# Recognizing a loop-rich surface on a bacterial phosphoesterase

A surface built largely from loops poses a mixed chemical problem. Its exposed backbone and polar side chains need hydrogen-bond partners to replace water, while its nonpolar groups need close-fitting cover. The target here, a bacterial phosphoesterase, presents such a site to a helical minibinder of 87 residues.

Target sequence: MRIGVISDTHIPARAKDIPGEILEAFKNVDMVVHAGDLEDLSVLDKLRASCPDVKAVRGNMDPAGSGGALPEKIVFKAGGFKFGVMHGYGAPNKLIEILTPVFKDDAVDVIIFGHSHAPFNEKKNGILFFNPGSATDKVFSPYNSYGIIEINDKIDARIVKI

Starting binder sequence: SIEAEVPRFLRRHVRDDAAVLAYIHRHQDDPDAIEAIVWDLYGVGSVEVYRELLAIARRLARENPDLGGDPESDLYRAIVLLERALQ

Predicted starting complex, target first:
């Protein structure tokens, strides 16, 4: 099972559209997760054109009243593992300590997040923390990127530079 | 915590510069609060709000040289973010 992971797309503020190579890569995944800060909700329609199973959370730049389409937090199972998704808030060095208690009662194996625009792929206290970086931000991100999570007997997550 | 309070405040008040400036000034001596405000306000803050935040963050960096001189600190990174946003 393969999950495509994207975050902090900021359309139209940072880019006019999702990079075409990400949309092509996501035609070959079973699910897409957007970790928040879409800005324009039409981003979901474009992701669904590549992969119909799209999960997304609300970021701080996303419209108010999108709670039905964009929850603040989701938990789901995939390939025998449990995933938590939340955009995050606050300063980047605080994100792990902010996100950890949010899922304390969910027994998650993976926390997918965004917010910092910085790729992150580290296991801490038995939980994989995964931030795909920003697909579009050229101002604060070291490079543009997305994520691929492969699920077999274990989770194998990687950042893909674009 | 201040990190949890900031996004709740901004959801209600981000369009009101006077309210945001008063909130910033109330927390002006707390680097953790200013860092959280800068990062949560990214992309939505007005020029006047960003200028005030930059002035406060630079003062805090002078008063806390371990933070202000460390490129890995959230305060240092907050100053870089504000400088780029104001270009």
């Amino acid at each position: 099972m393969r999950i495509g992971v994207i975050s902090d797309t900021h359309i139209p503020a940072r880019a006019k559209d999702i990079p075409g190579e990400i949309l092509e890569a996501f035609k070959n995944v079973d699910m897409v997760v957007h970790a928040g800060d879409l800005e324009d909700l039409s981003v979901l329609d474009k992701l669904r054109a590549s992969c119909p199973d799209v999960k997304a959370v609300r970021g701080n730049m996303d419209p108010a009243g999108s709670g039905g389409a964009l929850p603040e937090k989701i938990v789901f199972k995939a390939g025998g593992f449990k995933f938590g998704v939340m955009h995050g808030y606050g300063a980047p060095n605080k994100l792990i300590e902010i996100l950890t208690p949010v899922f304390k009662d969910d027994a998650v194996d993976v926390i997918i997040f965004g917010h910092s625009h910085a790729p992150f792929n580290e296991k801490k206290n038995g939980i994989l923390f995964f931030n795909p970086g920003s697909a579009t931000d050229k101002v604060f991100s070291p490079y543009n990127s997305y994520g691929i999570i492969e699920i077999n007997d274990k989770i194998d997550a990687r950042i893909v530079k674009i | 915590s201040i990190e949890a309070e900031v996004p709740r405040f901004l959801r209600r008040h981000v369009r009101d510069d006077a309210a945001v400036l008063a909130y910033i000034h109330r927390h002006q001596d707390d680097p953790d609060a200013i860092e959280a405000i800068v990062w949560d306000l990214y992309g939505v803050g007005s020029v006047e709000v960003y200028r005030e935040l930059l002035a406060i963050a630079r003062r805090l960096a002078r008063e806390n040289p371990d933070l202000g001189g460390d490129p890995e600190s959230d305060l240092y990174r907050a100053i870089v973010l504000l400088e780029r946003a104001l270009q």

All structures and binding effects described here come from computation, not experiment.

In the starting model, binder helix 1 lies against target Tyr89, and helix 3 meets target Gly90, Ala91 and Pro92. Helix 6 reaches target Asn93, Val139 and Phe140, while a binder loop touches target Arg14 and Met61. Each round mutates the binder and is compared with the parent sequence, the best design up to that point.

## Helix 3 and its surroundings

Round 1 introduces Phe9→Leu/Val38→Ile/Trp39→Tyr, and predicted binding is much weaker. In the parent, binder Trp39 rests on target Ala91 and Pro92, whereas Phe9 in helix 1 and Val38 in helix 3 have no lasting contact with the target. The variant cannot be placed reliably, and this round alone does not show which mutation is responsible.

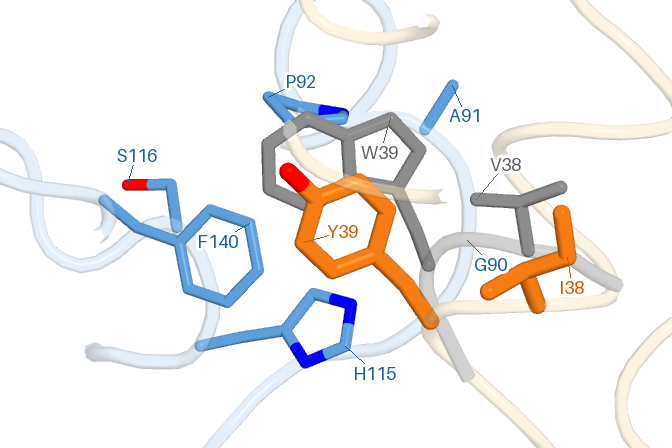
Trp39→Tyr and Val38→Ile, with old side chains in gray, new ones in orange, and target residues including Gly90, Ala91 and Pro92 in blue. In every panel, a dashed line is a polar contact in that particular model; the description keeps to bonds found in a majority of the models.

Round 2, Asp32→Trp/Ala36→Gln/Gly43→Tyr, is predicted to destabilize the complex greatly. The parent's Asp32 forms a salt bridge with target Lys94, its Ala36 grazes target Gly90 and Ala91, and its loop residue Gly43 just reaches target Met61. Losing a charge while enlarging all three residues may spoil the fit, but no dependable bound arrangement emerges to test that idea.

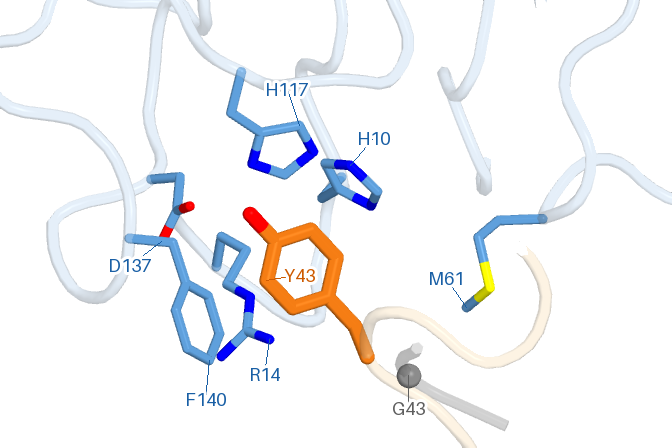
Gly43→Tyr, overlaid on the parent's pose, with target residues including Arg14, Met61 and His117.

In round 3, Val38→Ile alone makes predicted binding much weaker. Binder Val38 has no persistent target partner and the variant's placement is uncertain, so contacts do not explain the loss. The extra carbon may disturb the binder's own packing. This mutation could also account for round 1, leaving the other two changes there unjudged.

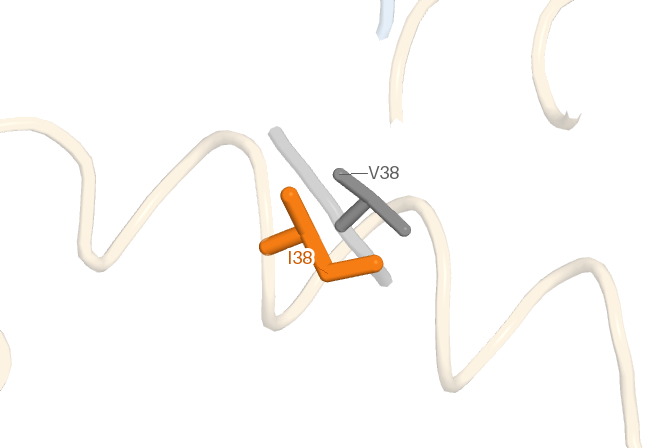
Val38→Ile, with no target residue near enough to be drawn.

## Helix 6 and the wider contact face

Round 4 makes the mutation Asp74→Ala in helix 6, which is predicted to destabilize the complex. Binder Asp74 lies against target Ala91 and Asn93, hydrogen-bonding to both the backbone and the side chain of the latter. Alanine keeps none of these contacts, and the backbone of binder Glu72 also loses its bond to target Asn93. The carboxylate appears to anchor a small polar network.

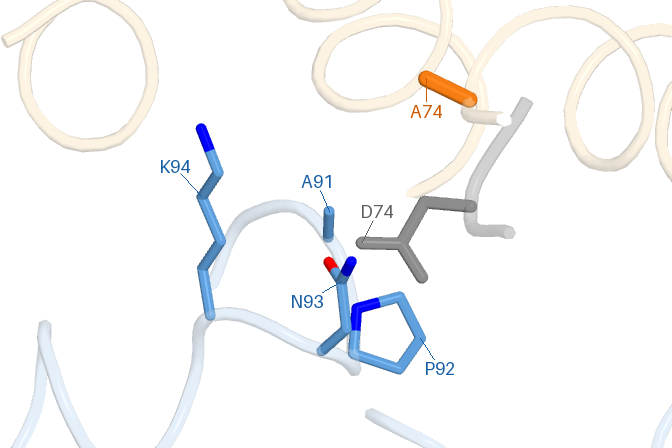
Asp74→Ala beside target Ala91, Pro92, Asn93 and Lys94.

With Ala4→Leu/Trp39→Phe/Arg84→His in round 5, predicted binding is stronger. Each new residue inherits its predecessor's packing partners on the target: Tyr89 for Leu4, Ala91 and Pro92 for Phe39, and Val139 for His84, although arginine's hydrogen bond to the Val139 backbone disappears. Leucine may cover the tyrosine ring more fully, and phenylalanine may be large enough for its patch, but their contributions cannot be separated. This variant becomes the parent sequence.

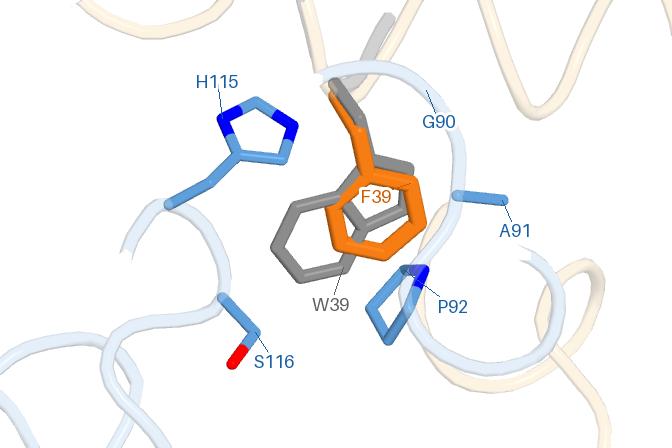
Trp39→Phe with target Gly90, Ala91, Pro92 and His115.

Round 6 combines Arg11→Asn/Val44→Gln/Arg77→Asn and is predicted to destabilize the complex severely. In the parent, binder Arg11 forms a salt bridge with target Glu72, despite the like charge of nearby target Arg58. Binder Val44, in the loop, leans on target Met61, and Arg77 in helix 6 hydrogen-bonds to target Asn93. The variant has no trustworthy pose, but short amides plausibly lack arginine's reach and charge, and glutamine may suit methionine less well than valine does.

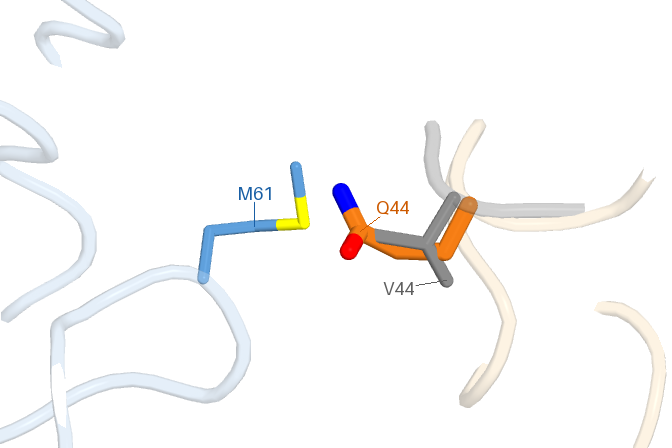
Val44→Gln near target Met61, superimposed on the parent's pose.

For round 7, Asp74→Leu/Arg77→Phe/His84→Tyr, predicted binding is far weaker. The first two mutations replace helix 6 side chains that hydrogen-bond to target Asn93 with ones that cannot, while the third enlarges the ring beside target Val139. Depriving Asn93 of polar partners is a likely cause, although the variant's position remains unresolved.

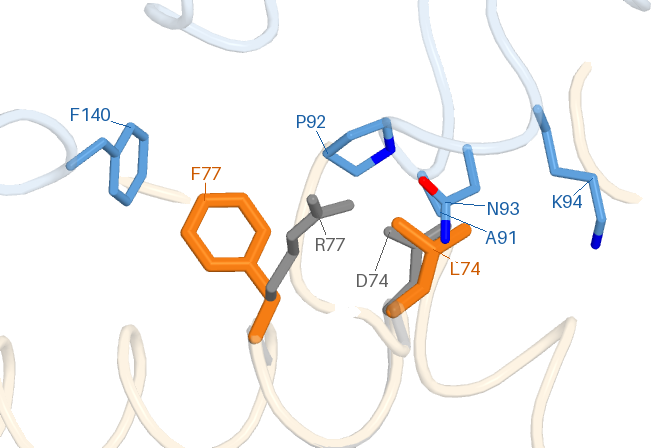
Asp74→Leu and Arg77→Phe, laid onto the parent's pose, with target residues including Pro92, Asn93 and Lys94.

## The Tyr89 patch and neighboring loops

Round 8 tests Pro7→Phe in helix 1, and it is predicted to stabilize the complex. Both residues contact target Tyr89, but phenylalanine offers a broad aromatic surface and restores the backbone amide hydrogen that proline lacks. Either feature could help. New packing also appears between binder Arg11 and target Arg58, and between binder His84 and target Phe140. Phe7 joins the parent sequence.

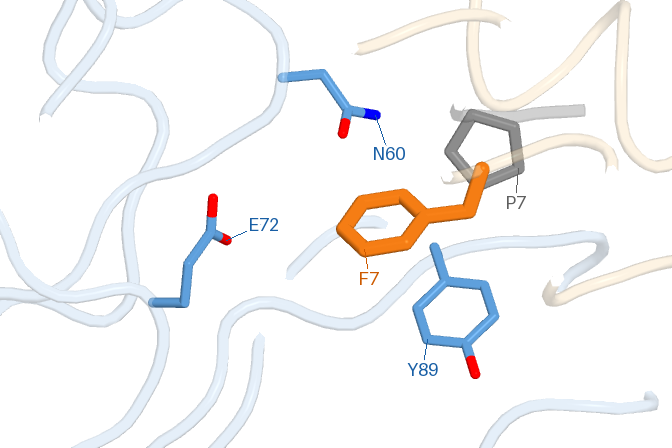
Pro7→Phe with target Asn60, Glu72 and Tyr89.

Round 9 brings Leu4→Asp/Tyr42→Asp/Asp74→Tyr, with much weaker predicted binding. Binder Asp4 adds a hydrogen bond to target Tyr89. Binder Asp42 gains a salt bridge to target Arg14, but gives up tyrosine's packing against target Arg14 and Phe140 and approaches the negative charge of target Asp37. Binder Tyr74 touches target Pro92 and Asn93, yet the hydrogen bonds to Asn93 from binder positions 72, 74 and 77 vanish. The new polar contacts apparently cannot repay these losses.

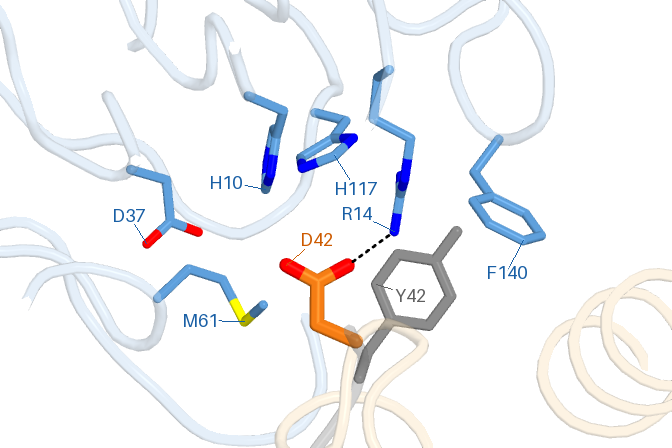
Tyr42→Asp among target residues including Arg14, Asp37 and Phe140.

In round 10, Val14→Gly/Phe39→Tyr/Leu67→Pro is predicted to destabilize the complex greatly. Binder Tyr39 still covers target Ala91 and Pro92, and binder positions 14 and 67 have no steady target contact before or after. Even so, binder Tyr42 loses its packing against target Arg14, and binder Glu72 and Arg77 lose their bonds to target Asn93. Proline in helix 5 or a flexible glycine in a loop may distort the scaffold, though the tyrosine hydroxyl could also contribute.

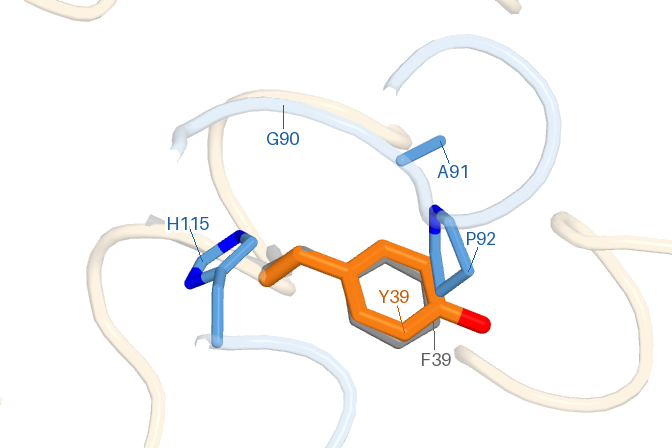
Phe39→Tyr beside target Gly90, Ala91, Pro92 and His115.

After Leu4→Tyr/Asp32→Glu/Asp74→Gln in round 11, predicted binding is far weaker. Binder Tyr4 stays on target Tyr89, and binder Glu32 preserves the salt bridge to target Lys94. Binder Gln74 still touches target Ala91 and Asn93, but the hydrogen-bond network around Asn93 is lost, as is the contact of binder His84 with target Phe140. Gains elsewhere, including a bond from binder Asp40 to target His115, do not compensate. Polarity alone seems insufficient at position 74, where aspartate's length and charge may both matter.

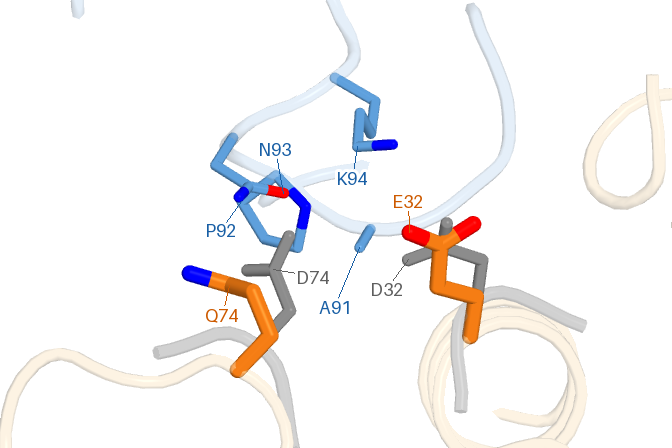
Asp74→Gln and Asp32→Glu with target Ala91, Pro92, Asn93 and Lys94.

Round 12, Leu4→Arg/Phe7→Pro/Glu35→Ala, is predicted to destabilize the complex sharply. Binder Arg4 only brushes target Tyr89, while Pro7 contacts it with a smaller surface than phenylalanine offers. Binder position 35 remains at the fringe of target Ala91. Binder Glu3 also loses its salt bridge to target Lys94, and binder Arg11 its packing against target Arg58. Undoing round 8 probably explains part of the decline.

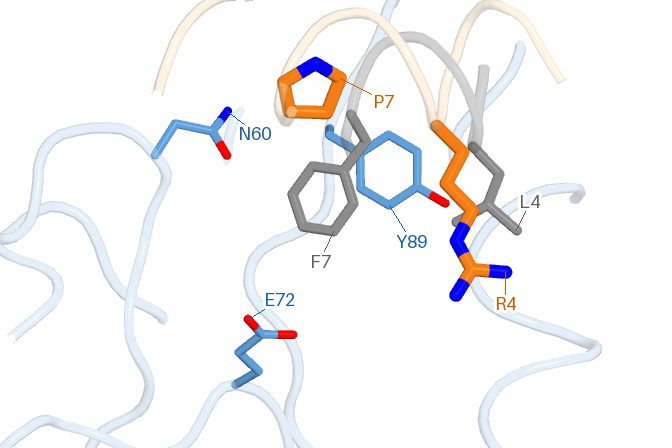
Phe7→Pro and Leu4→Arg with target Asn60, Glu72 and Tyr89.

## The rim near Ala91 and the supporting scaffold

Round 13 introduces Ala36→Ser, and predicted binding is essentially unchanged. Either side chain on helix 3 only skims target Gly90 and Ala91, so a small hydroxyl seems to be tolerated without finding a partner. The parent sequence keeps alanine.

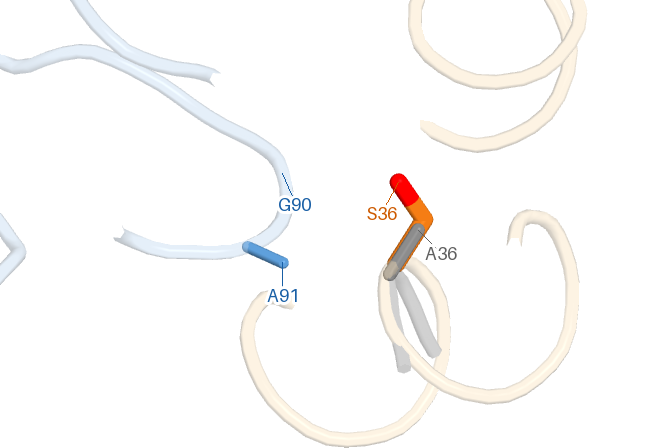
Ala36→Ser near target Gly90 and Ala91.

With Glu35→Val in round 14, predicted binding is weaker. Valine packs against target Ala91, which glutamate scarcely reaches, and binder Glu3 gains packing against target Lys94. However, binder Phe39 loses its own contact with Ala91. The new contact may displace a better one, or the branched valine may sit poorly in the helix.

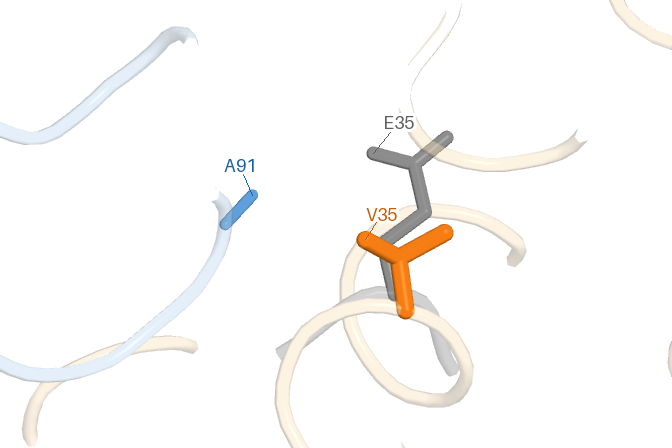
Glu35→Val beside target Ala91.

In round 15, Ile56→Val is predicted neither to stabilize nor to destabilize the complex appreciably. This helix 4 position makes no sustained target contact with either residue, and the scaffold seems to tolerate losing one carbon here. Isoleucine is retained.

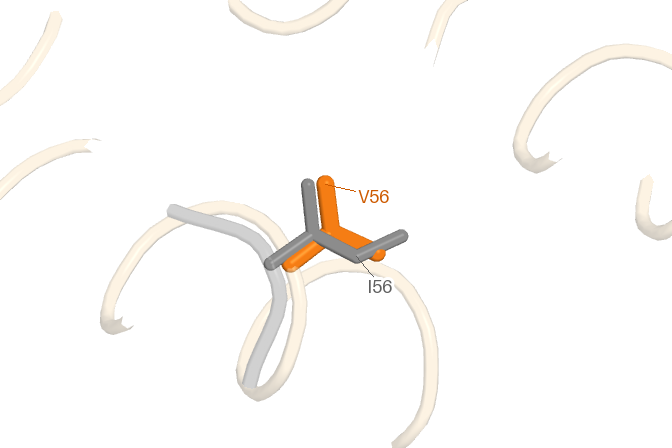
Ile56→Val, with no target residue close enough to appear.

## The assembled interface

The best design is the round 8 variant, carrying Ala4→Leu/Pro7→Phe/Trp39→Phe/Arg84→His. Its predicted binding is much stronger than that of the starting binder, and its interface is modelled with confidence.

Final binder sequence: SIELEVFRFLRRHVRDDAAVLAYIHRHQDDPDAIEAIVFDLYGVGSVEVYRELLAIARRLARENPDLGGDPESDLYRAIVLLEHALQ

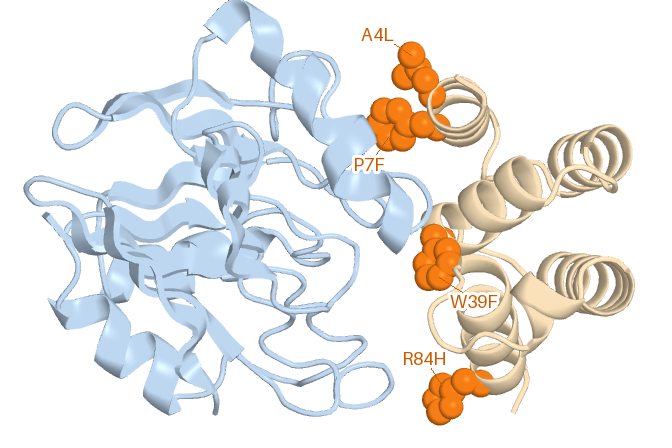
The whole final complex, with the target in pale blue, the binder in pale orange, and side chains that differ from the start as orange spheres.

The predictions favor nonpolar cover for the target's exposed rings and hydrophobic side chains. Binder Leu4 and Phe7 cover target Tyr89, binder Phe39 covers target Ala91 and Pro92, and binder Leu81 and His84 meet the patch formed by target Val139 and Phe140. Of these, only Phe7 has a benefit shown in isolation. In the binder loop, the favored design keeps aromatic Tyr42 against target Arg14 and Phe140, and Val44 against target Met61.

Among polar contacts, the clearest preference is for aspartate at binder position 74, bonding to target Asn93 alongside binder Arg77 and the backbone of binder Glu72. The favored design also retains acids at positions 3 and 32 for target Lys94, Arg11 for target Glu72, and Asp40 for the backbone of target Gly90. The predictions argue against replacing Asp74, against isoleucine at binder position 38 and against valine at 35. Less directly, they discourage proline within the helices and exchanging established packing for new charges.